# A nanobody on the helices of a pentatricopeptide repeat protein

The starting design is a 116-residue nanobody that lays all three CDR loops and part of its framework against a mostly helical surface. Its target is a pentatricopeptide repeat-containing protein from flowering plants (Mesangiospermae).

Target sequence: MFFYRDMLMMLARNRKVDESRQVWEDLKKEEVLFDQHTFGDLVRVYLDSGLPSEAMDIYDEMRRSPDPPLSLPFRVILKGLIPYPELREKVKDDFLELFPDMIVYDPPEDLFEDRESRSESEVE

Starting nanobody: EVQLVESGGGLVQPGRSLTLSCAASGFTVSRSFTGWYRQAPGKQRELVAAILYDATSYADSVKGRFTISRDNAKNSIYLQMNSLRPEDTALYYCAAFIFSSFKDYWGQGTQVTVSS

Folding the sequences together gives this model.
Amino acid sequence: MFFYRDMLMMLARNRKVDESRQVWEDLKKEEVLFDQHTFGDLVRVYLDSGLPSEAMDIYDEMRRSPDPPLSLPFRVILKGLIPYPELREKVKDDFLELFPDMIVYDPPEDLFEDRESRSESEVE
Amino acid sequence: EVQLVESGGGLVQPGRSLTLSCAASGFTVSRSFTGWYRQAPGKQRELVAAILYDATSYADSVKGRFTISRDNAKNSIYLQMNSLRPEDTALYYCAAFIFSSFKDYWGQGTQVTVSS
Repeated sequence: MFFYRDMLMMLARNRKVDESRQVWEDLKKEEVLFDQHTFGDLVRVYLDSGLPSEAMDIYDEMRRSPDPPLSLPFRVILKGLIPYPELREKVKDDFLELFPDMIVYDPPEDLFEDRESRSESEVE
Repeated sequence: EVQLVESGGGLVQPGRSLTLSCAASGFTVSRSFTGWYRQAPGKQRELVAAILYDATSYADSVKGRFTISRDNAKNSIYLQMNSLRPEDTALYYCAAFIFSSFKDYWGQGTQVTVSS
């Protein structure tokens, strides 16, 4: 059942940092496994909610997961990291190590489109 | 024994309102992740609205039309559904996640049908 995903996303959007940390500790104790797509979405929601430290903790759990890495979750995370260039470079290095044939770049229009997407989410 | 009992479903015309109720027993709703999910025929079950402490969340498709609320004295949660549309037709489930048992619980569902 996907309550844990919905609960964590709600806590992130409401900036309930201590509560979200407690839920993560409970999930680790119960050995709950998210798939890579769910990890990517969770990291992205925390980034979009202005919680980059917590997002990177979730990213670290994603990297330690036995579920094999997928390129799409990394792309979702990298787009969410545009406001955090040092963190973005670290995740980009990880991504290119795992998927060396892929290209990561930020054309100027993509940067504007990413800012527009965040603004639409906040307004809408 | 944890129980969730939904009520308030029915047949209504588009544009009308309904209030769903969920009476909980065996746990305290104010300390649990609780909410409403819905499932239309042939579709996946989806979150409609949820409440945890003072935080709420809504599906994009219902924002501005639906409101979740909680009555701690009656140990109940509610879903006020305004401006109902045919696409809101579904079986609506009350659901809870109880931290102390690390388990989720579901009611039997209450049918909401929006049709002319």

Numbering runs sequentially along each chain, without an antibody scheme. The binder's Phe33, Leu52 and Phe97 cover a hydrophobic patch that includes target Phe3, Met7 and Met10. Nearby, binder Tyr37 hydrogen-bonds to target Asp6, and binder Asp54 forms a salt bridge with target Lys16.

All structures and binding effects here are computed, not measured. Each candidate is made from the best design so far, called the reference, and compared with it.

## The loops around the hydrophobic patch

Put simply, p.Phe33Tyr + p.Tyr53Phe + p.Asp104Leu is predicted to leave this binder sticking about as tightly as before. Tyr33 still lies against target Phe3, Met7 and Met10, and Phe53 meets target Glu19 without needing a hydroxyl. Leu104 keeps target Phe3 but lets go of Met1, while binder Tyr37 loses its hydrogen bond. The starting design remains the reference.

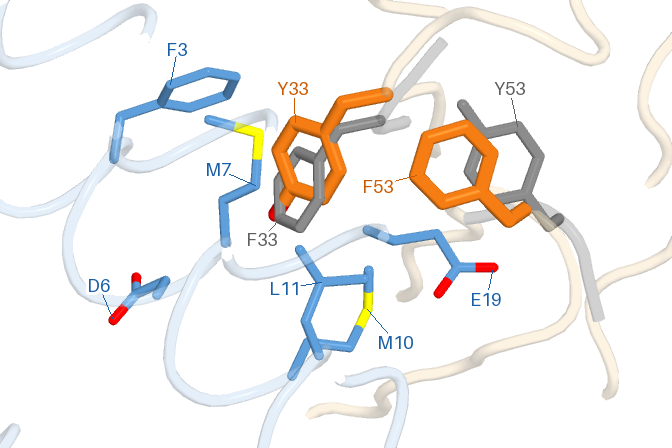
The p.Phe33Tyr and p.Tyr53Phe sites, with old side chains in gray, new ones in orange, and target Phe3, Met7, Met10 and Glu19 in blue. These views use one predicted model apiece and draw its polar contacts as dashes; the discussion ignores those that don't recur across predictions.

Within the binder, the p.Ser57Ala change increases predicted affinity. Serine at this CDR2 position touches target Met10, whereas alanine reaches Leu11 too. The nanobody shifts, bringing its Leu47 onto target Phe3 and Met10 and giving its Thr56 a backbone hydrogen bond to target Lys16. A small nonpolar side chain probably suits these greasy neighbours better than a hydroxyl does. This candidate becomes the reference.

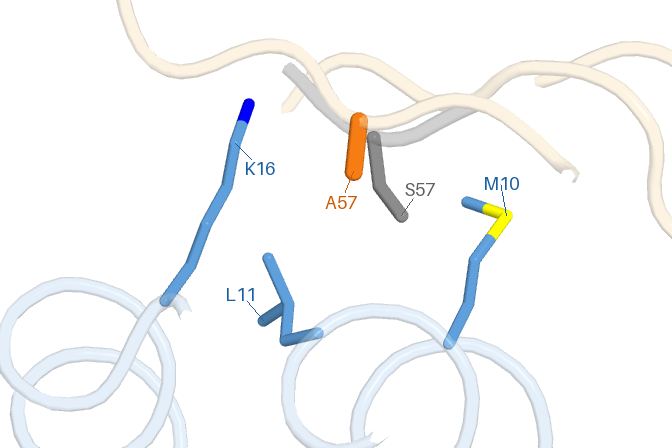
The p.Ser57Ala site beside target Met10, Leu11 and Lys16, with the old binder laid onto the new pose.

Versus the reference, p.Gly35Leu + p.Phe99Asn is predicted to bind far worse. Gly35 in CDR1 only grazes target Phe3, while Phe99 in CDR3 rests on target Asp26, Leu27 and Glu30. The candidate cannot be placed reliably, so its new contacts are unknown. Crowding by leucine or the loss of the aromatic ring could each be responsible.

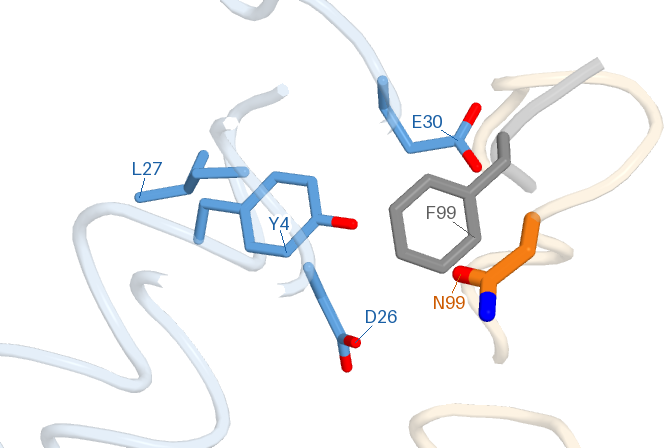
The p.Phe99Asn site with target Tyr4, Asp26, Leu27 and Glu30.

With p.Tyr58Leu, the binder is expected to hold on much as before. This CDR2 residue hydrogen-bonds to target Asn14 through its backbone, which leucine does too. That may be why the ring is dispensable, though the mutation is not kept.

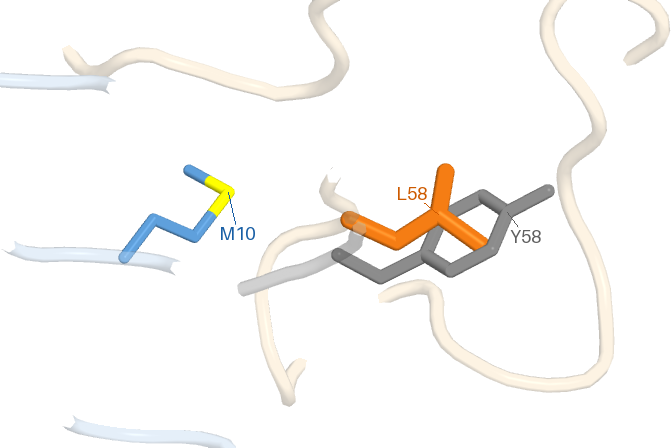
The p.Tyr58Leu site near target Met10.

The p.Asp104Ser change in CDR3 decreases computed affinity. Aspartate hydrogen-bonds to the backbone of target Phe3, while the shorter serine merely touches that residue. The pose also moves, taking binder Leu47 off target Phe3 and Met10 and breaking Thr56's bond to target Lys16. These losses plausibly explain the cost in this particular design.

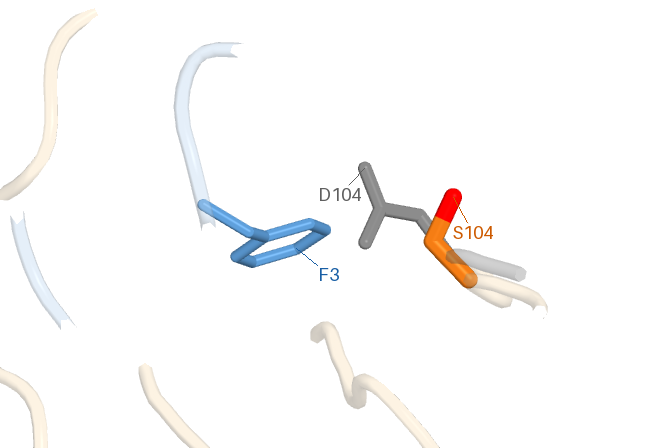
The p.Asp104Ser site and target Phe3, with the old binder superimposed on the new pose.

Compared with the reference, p.Thr34Val binds about equally well in the prediction. Threonine at this CDR1 position just brushes target Phe3 and Met7, and the similarly sized valine brushes only Phe3. Little seems to be at stake, and threonine stays.

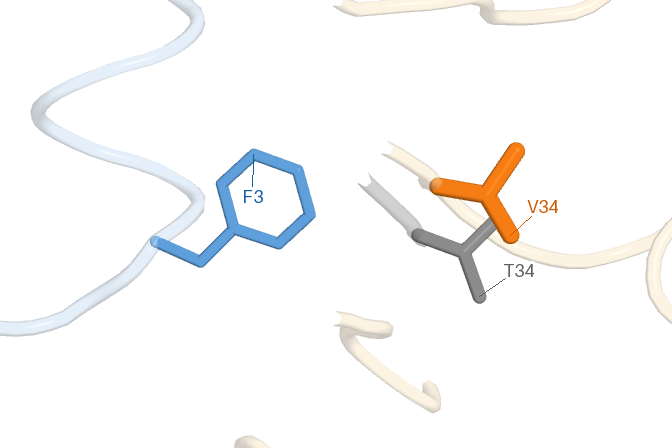
The p.Thr34Val site near target Phe3.

In short, p.Leu52Phe + p.Lys103Arg leaves the modelled grip about the same. Phenylalanine at 52 in CDR2 covers target Met7 and Val23, as leucine does, so the larger side chain finds no new partner. Neither lysine nor arginine at 103 makes lasting contact. The reference is unchanged.

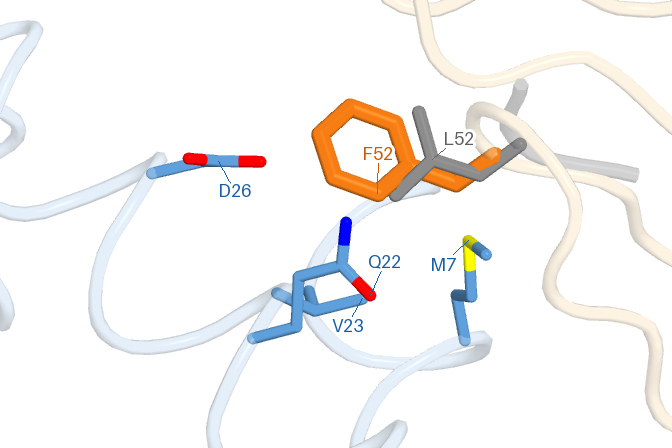
The p.Leu52Phe site among target Met7, Gln22, Val23 and Asp26.

## CDR1 and its neighbours

Together, the p.Phe33Tyr + p.Ser101Pro + p.Asp104Ser changes raise predicted affinity. Tyr33 keeps phenylalanine's contacts with target Met7 and Val23, gives up Phe3, Tyr4 and Leu27, and adds a hydrogen bond to target Asp26. Residue 101 stays clear of the target and residue 104 now disengages, while binder Phe102 gains target Leu27 and Glu30.

All three mutations enter the reference. The new hydrogen bond may help, as may a proline that stiffens CDR3, but neither is tested separately. Ser104 is unfavourable alone, so a mutation's solo result need not foretell how a combination fares.

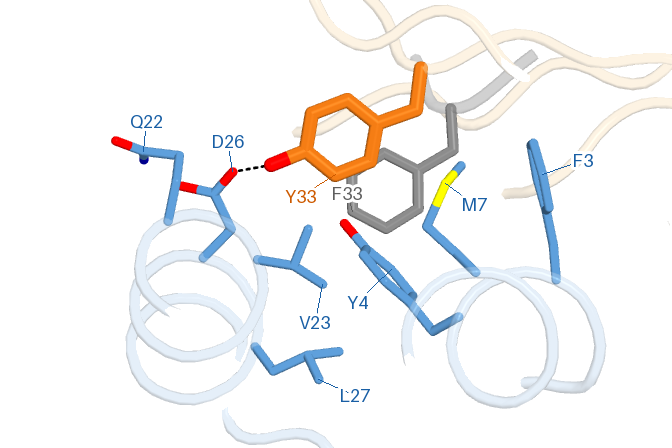
The p.Phe33Tyr site with target Phe3, Met7, Val23, Asp26 and Leu27.

Against this reference, p.Tyr33His + p.Ala50Asn + p.Tyr53Pro is computed to bind far worse. His33 retains target Met7 but loses Val23 and the bond to Asp26. In CDR2, Ala50's contact with target Met7 gives way to a polar amide against Met10. Pro53 loses tyrosine's glancing touch on target Asp26 and may distort the loop, where Thr56's backbone bond also disappears. Any of these could contribute.

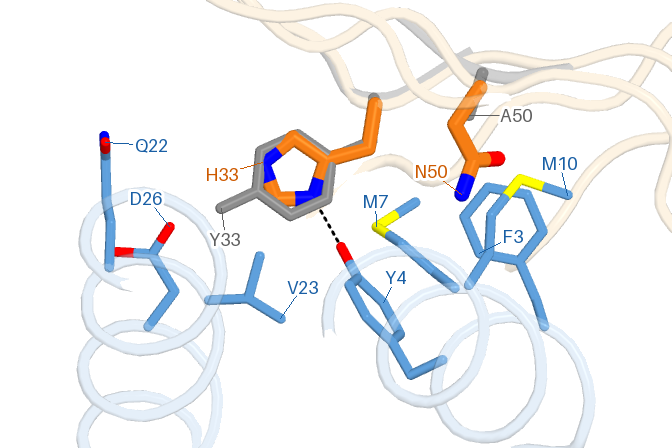
The p.Tyr33His and p.Ala50Asn sites with target Met7, Met10, Val23 and Asp26.

## CDR2 and the stretch from target Met10 to Glu19

Put simply, p.Thr34Met + p.Ala57Ser + p.Pro101Ser is predicted to make the binder stick less tightly. Ala57 touches target Met10 and Asn14, but serine keeps only Met10. Neither Met34 nor Ser101 engages the target steadily, and the nanobody moves, breaking Tyr33's bond to target Asp26. This fits the earlier preference for alanine at 57, although the other mutations may share the blame.

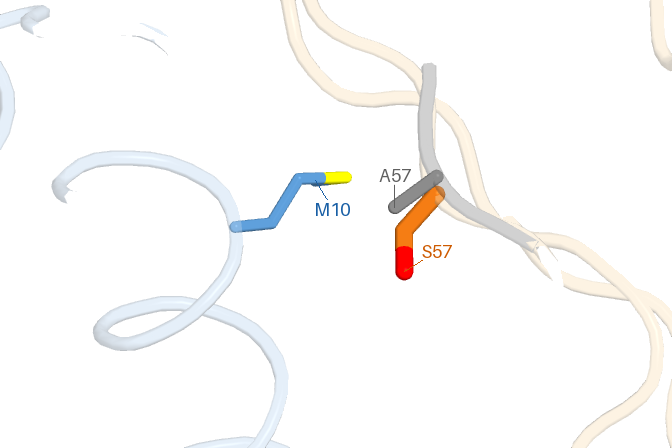
The p.Ala57Ser site at target Met10, with the old binder overlaid on the new pose.

On its own, the p.Ala55Val change sharply decreases modelled affinity. Alanine sits against target Glu19, whereas valine ends up on Met10, Asn14 and Lys16. In the shifted pose, binder Tyr33 loses target Val23 and Asp26, and binder Tyr37 leaves target Asp6. The branched side chain apparently does not fit where alanine sits, and its new neighbours do not make up for the move.

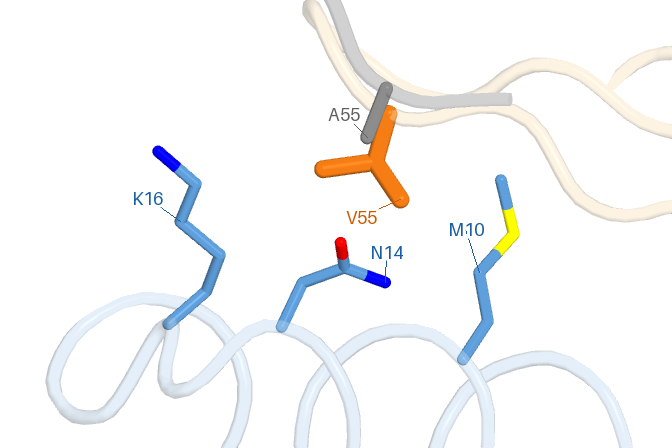
The p.Ala55Val site with target Met10, Asn14 and Lys16, the old binder laid onto the new pose.

Versus the reference, p.Ala55Val + p.Ala57Ser + p.Ile98Val is expected to bind worse. Val55 again trades target Glu19 for Met10, Asn14 and Lys16, with a similar shift in pose. Ser57 loses target Asn14, and residue 98 has no lasting contact in either form. The penalty is smaller than for Val55 alone, for reasons the contacts do not reveal.

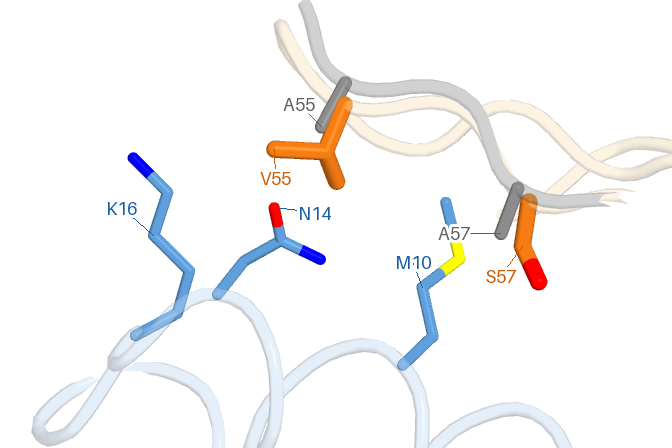
The p.Ala55Val and p.Ala57Ser sites with target Met10, Asn14 and Lys16, the old binder overlaid on the new pose.

With p.Tyr33Asn + p.Ala57Tyr + p.Ala96Pro, the binder is predicted to stick far less tightly. Asn33 gives up tyrosine's hydrogen bond and only skims target Met7, while Pro96, like alanine, hardly reaches target Phe3. Tyr57 spreads beyond alanine's footprint onto target Leu11 and Lys16, but the pose changes, separating binder Ala55 from target Glu19 and undoing Thr56's backbone bond. Bulk at 57 or backbone strain at 96 could be the trouble.

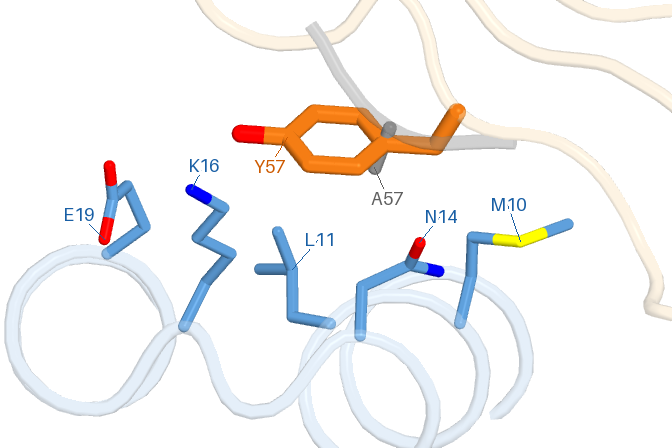
The p.Ala57Tyr site among target Met10, Leu11, Asn14, Lys16 and Glu19.

Within the binder, the p.Tyr33Asn + p.Thr56His pair increases predicted affinity. Asn33 withdraws from target Met7, Val23 and Asp26. His56 lacks threonine's backbone bond and only grazes target Asn14 and Lys16. Elsewhere, binder Tyr53 gains target Val23, binder Ala55 gains target Lys16, and framework Lys63 hydrogen-bonds to the backbone of target Arg13.

Since both mutated sites lose interactions, the benefit may come from how other residues settle. Neither mutation can be credited alone, and both are carried forward.

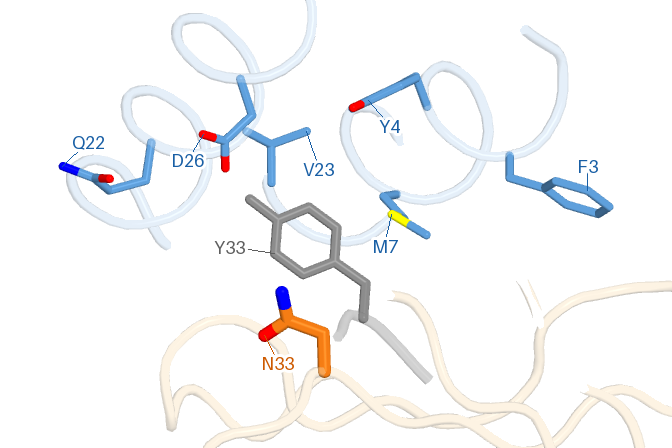
The p.Tyr33Asn site with target Phe3, Tyr4, Met7, Val23 and Asp26.

## The flanks of the interface in CDR2 and CDR3

Relative to the updated reference, p.Ala55Tyr + p.Ser100Gly + p.Phe102Pro binds far worse in the prediction. Tyr55 adds target Leu11 and a hydrogen bond to Asn14, yet binder Ala57 and Tyr58 lose their hold on that same asparagine, and Lys63's bond breaks. Gly100 preserves serine's backbone bond to target Glu30. Pro102, which has no backbone NH, loses the bond that Phe102 makes to that glutamate, along with target Met1 and Phe3. Both loops may be paying a price.

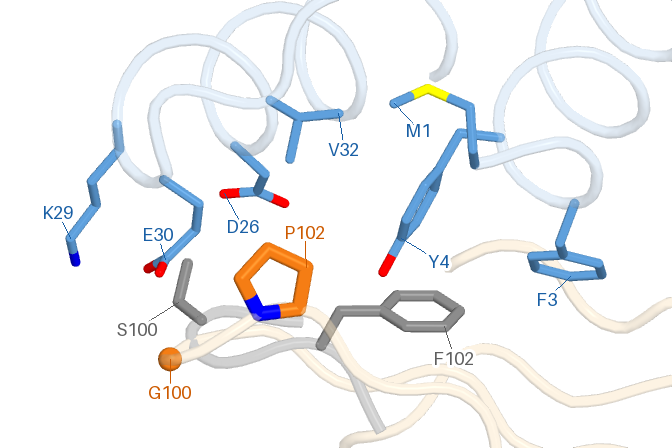
The p.Phe102Pro and p.Ser100Gly sites with target Met1, Phe3, Tyr4, Glu30 and Val32.

In short, p.Tyr53Phe + p.His56Thr is expected to leave the binder sticking much as before. Phe53 keeps the ring against target Glu19, Gln22 and Val23 but cannot make tyrosine's hydrogen bond to Asp26. Thr56, like histidine, stays at the margin, and binder Ser100 loses its bond to target Glu30. The ring at 53 seems to matter more than its hydroxyl. The reference stands.

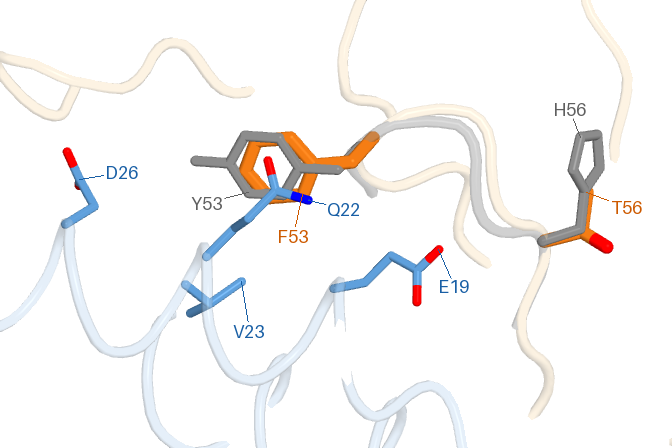
The p.Tyr53Phe and p.His56Thr sites with target Glu19, Gln22, Val23 and Asp26.

The p.Leu52Phe + p.Tyr58Thr + p.Phe102Val changes do not appreciably alter computed affinity. Phe52 adds target Met10 to Met7 and Leu11, and Thr58 keeps the backbone bond to target Asn14. Val102 still covers target Met1, Phe3 and Tyr4, though hydrogen bonds from binder residues 63, 100 and 102 are lost. Nonpolar packing may offset those losses. These mutations are not adopted.

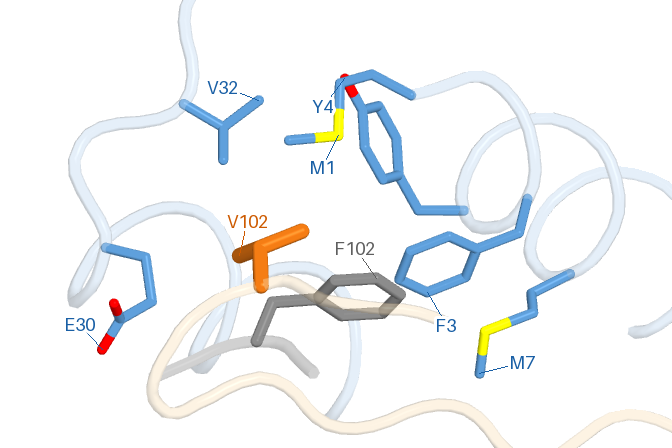
The p.Phe102Val site with target Met1, Phe3, Tyr4 and Glu30.

## The whole interface

The best design overall carries p.Phe33Asn + p.Thr56His + p.Ser57Ala + p.Ser101Pro + p.Asp104Ser. It is predicted to bind far better than the start, with moderate confidence in the modelled interface.

Final nanobody: EVQLVESGGGLVQPGRSLTLSCAASGFTVSRSNTGWYRQAPGKQRELVAAILYDAHAYADSVKGRFTISRDNAKNSIYLQMNSLRPEDTALYYCAAFIFSPFKSYWGQGTQVTVSS

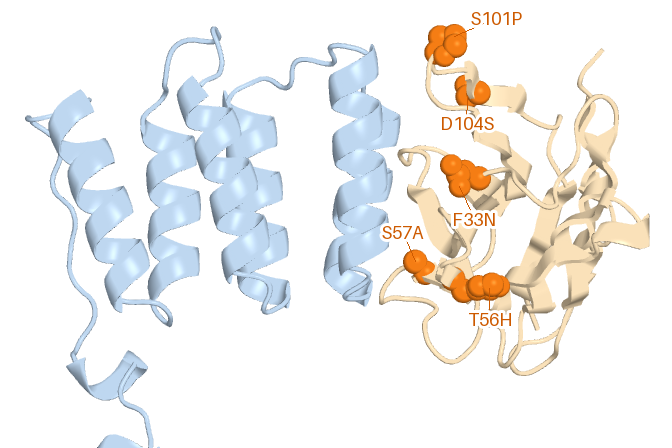
The final complex, with the target in pale blue, the binder in pale orange and side chains that differ from the start as orange spheres.

The predictions favor a binder that covers target Phe3, Tyr4, Met7, Met10 and Leu11 with aromatic and aliphatic side chains, here Tyr37, Leu47, Leu52, Phe97, Phe99, Phe102 and Trp106. Phenylalanine at 52 and valine at 102 appear acceptable, and either tyrosine or phenylalanine serves at 53 beside target Val23. Hydrogen bonds to target Asp6, Arg13, Asn14, Asp26 and Glu30 line the edges. The one to Asn14 uses the binder's backbone at 58, which tolerates several side chains.

The clearest predicted preference is for alanine at binder positions 55 and 57, facing target Lys16 and Glu19, and Met10 and Asn14, respectively. Binder position 33 need not touch the target at all. The predictions argue against larger residues at 55 and serine at 57. On the weaker evidence of combined mutations, they also discourage bulk at 35 or 57, asparagine at 50 or 99, and proline at 53, 96 or 102.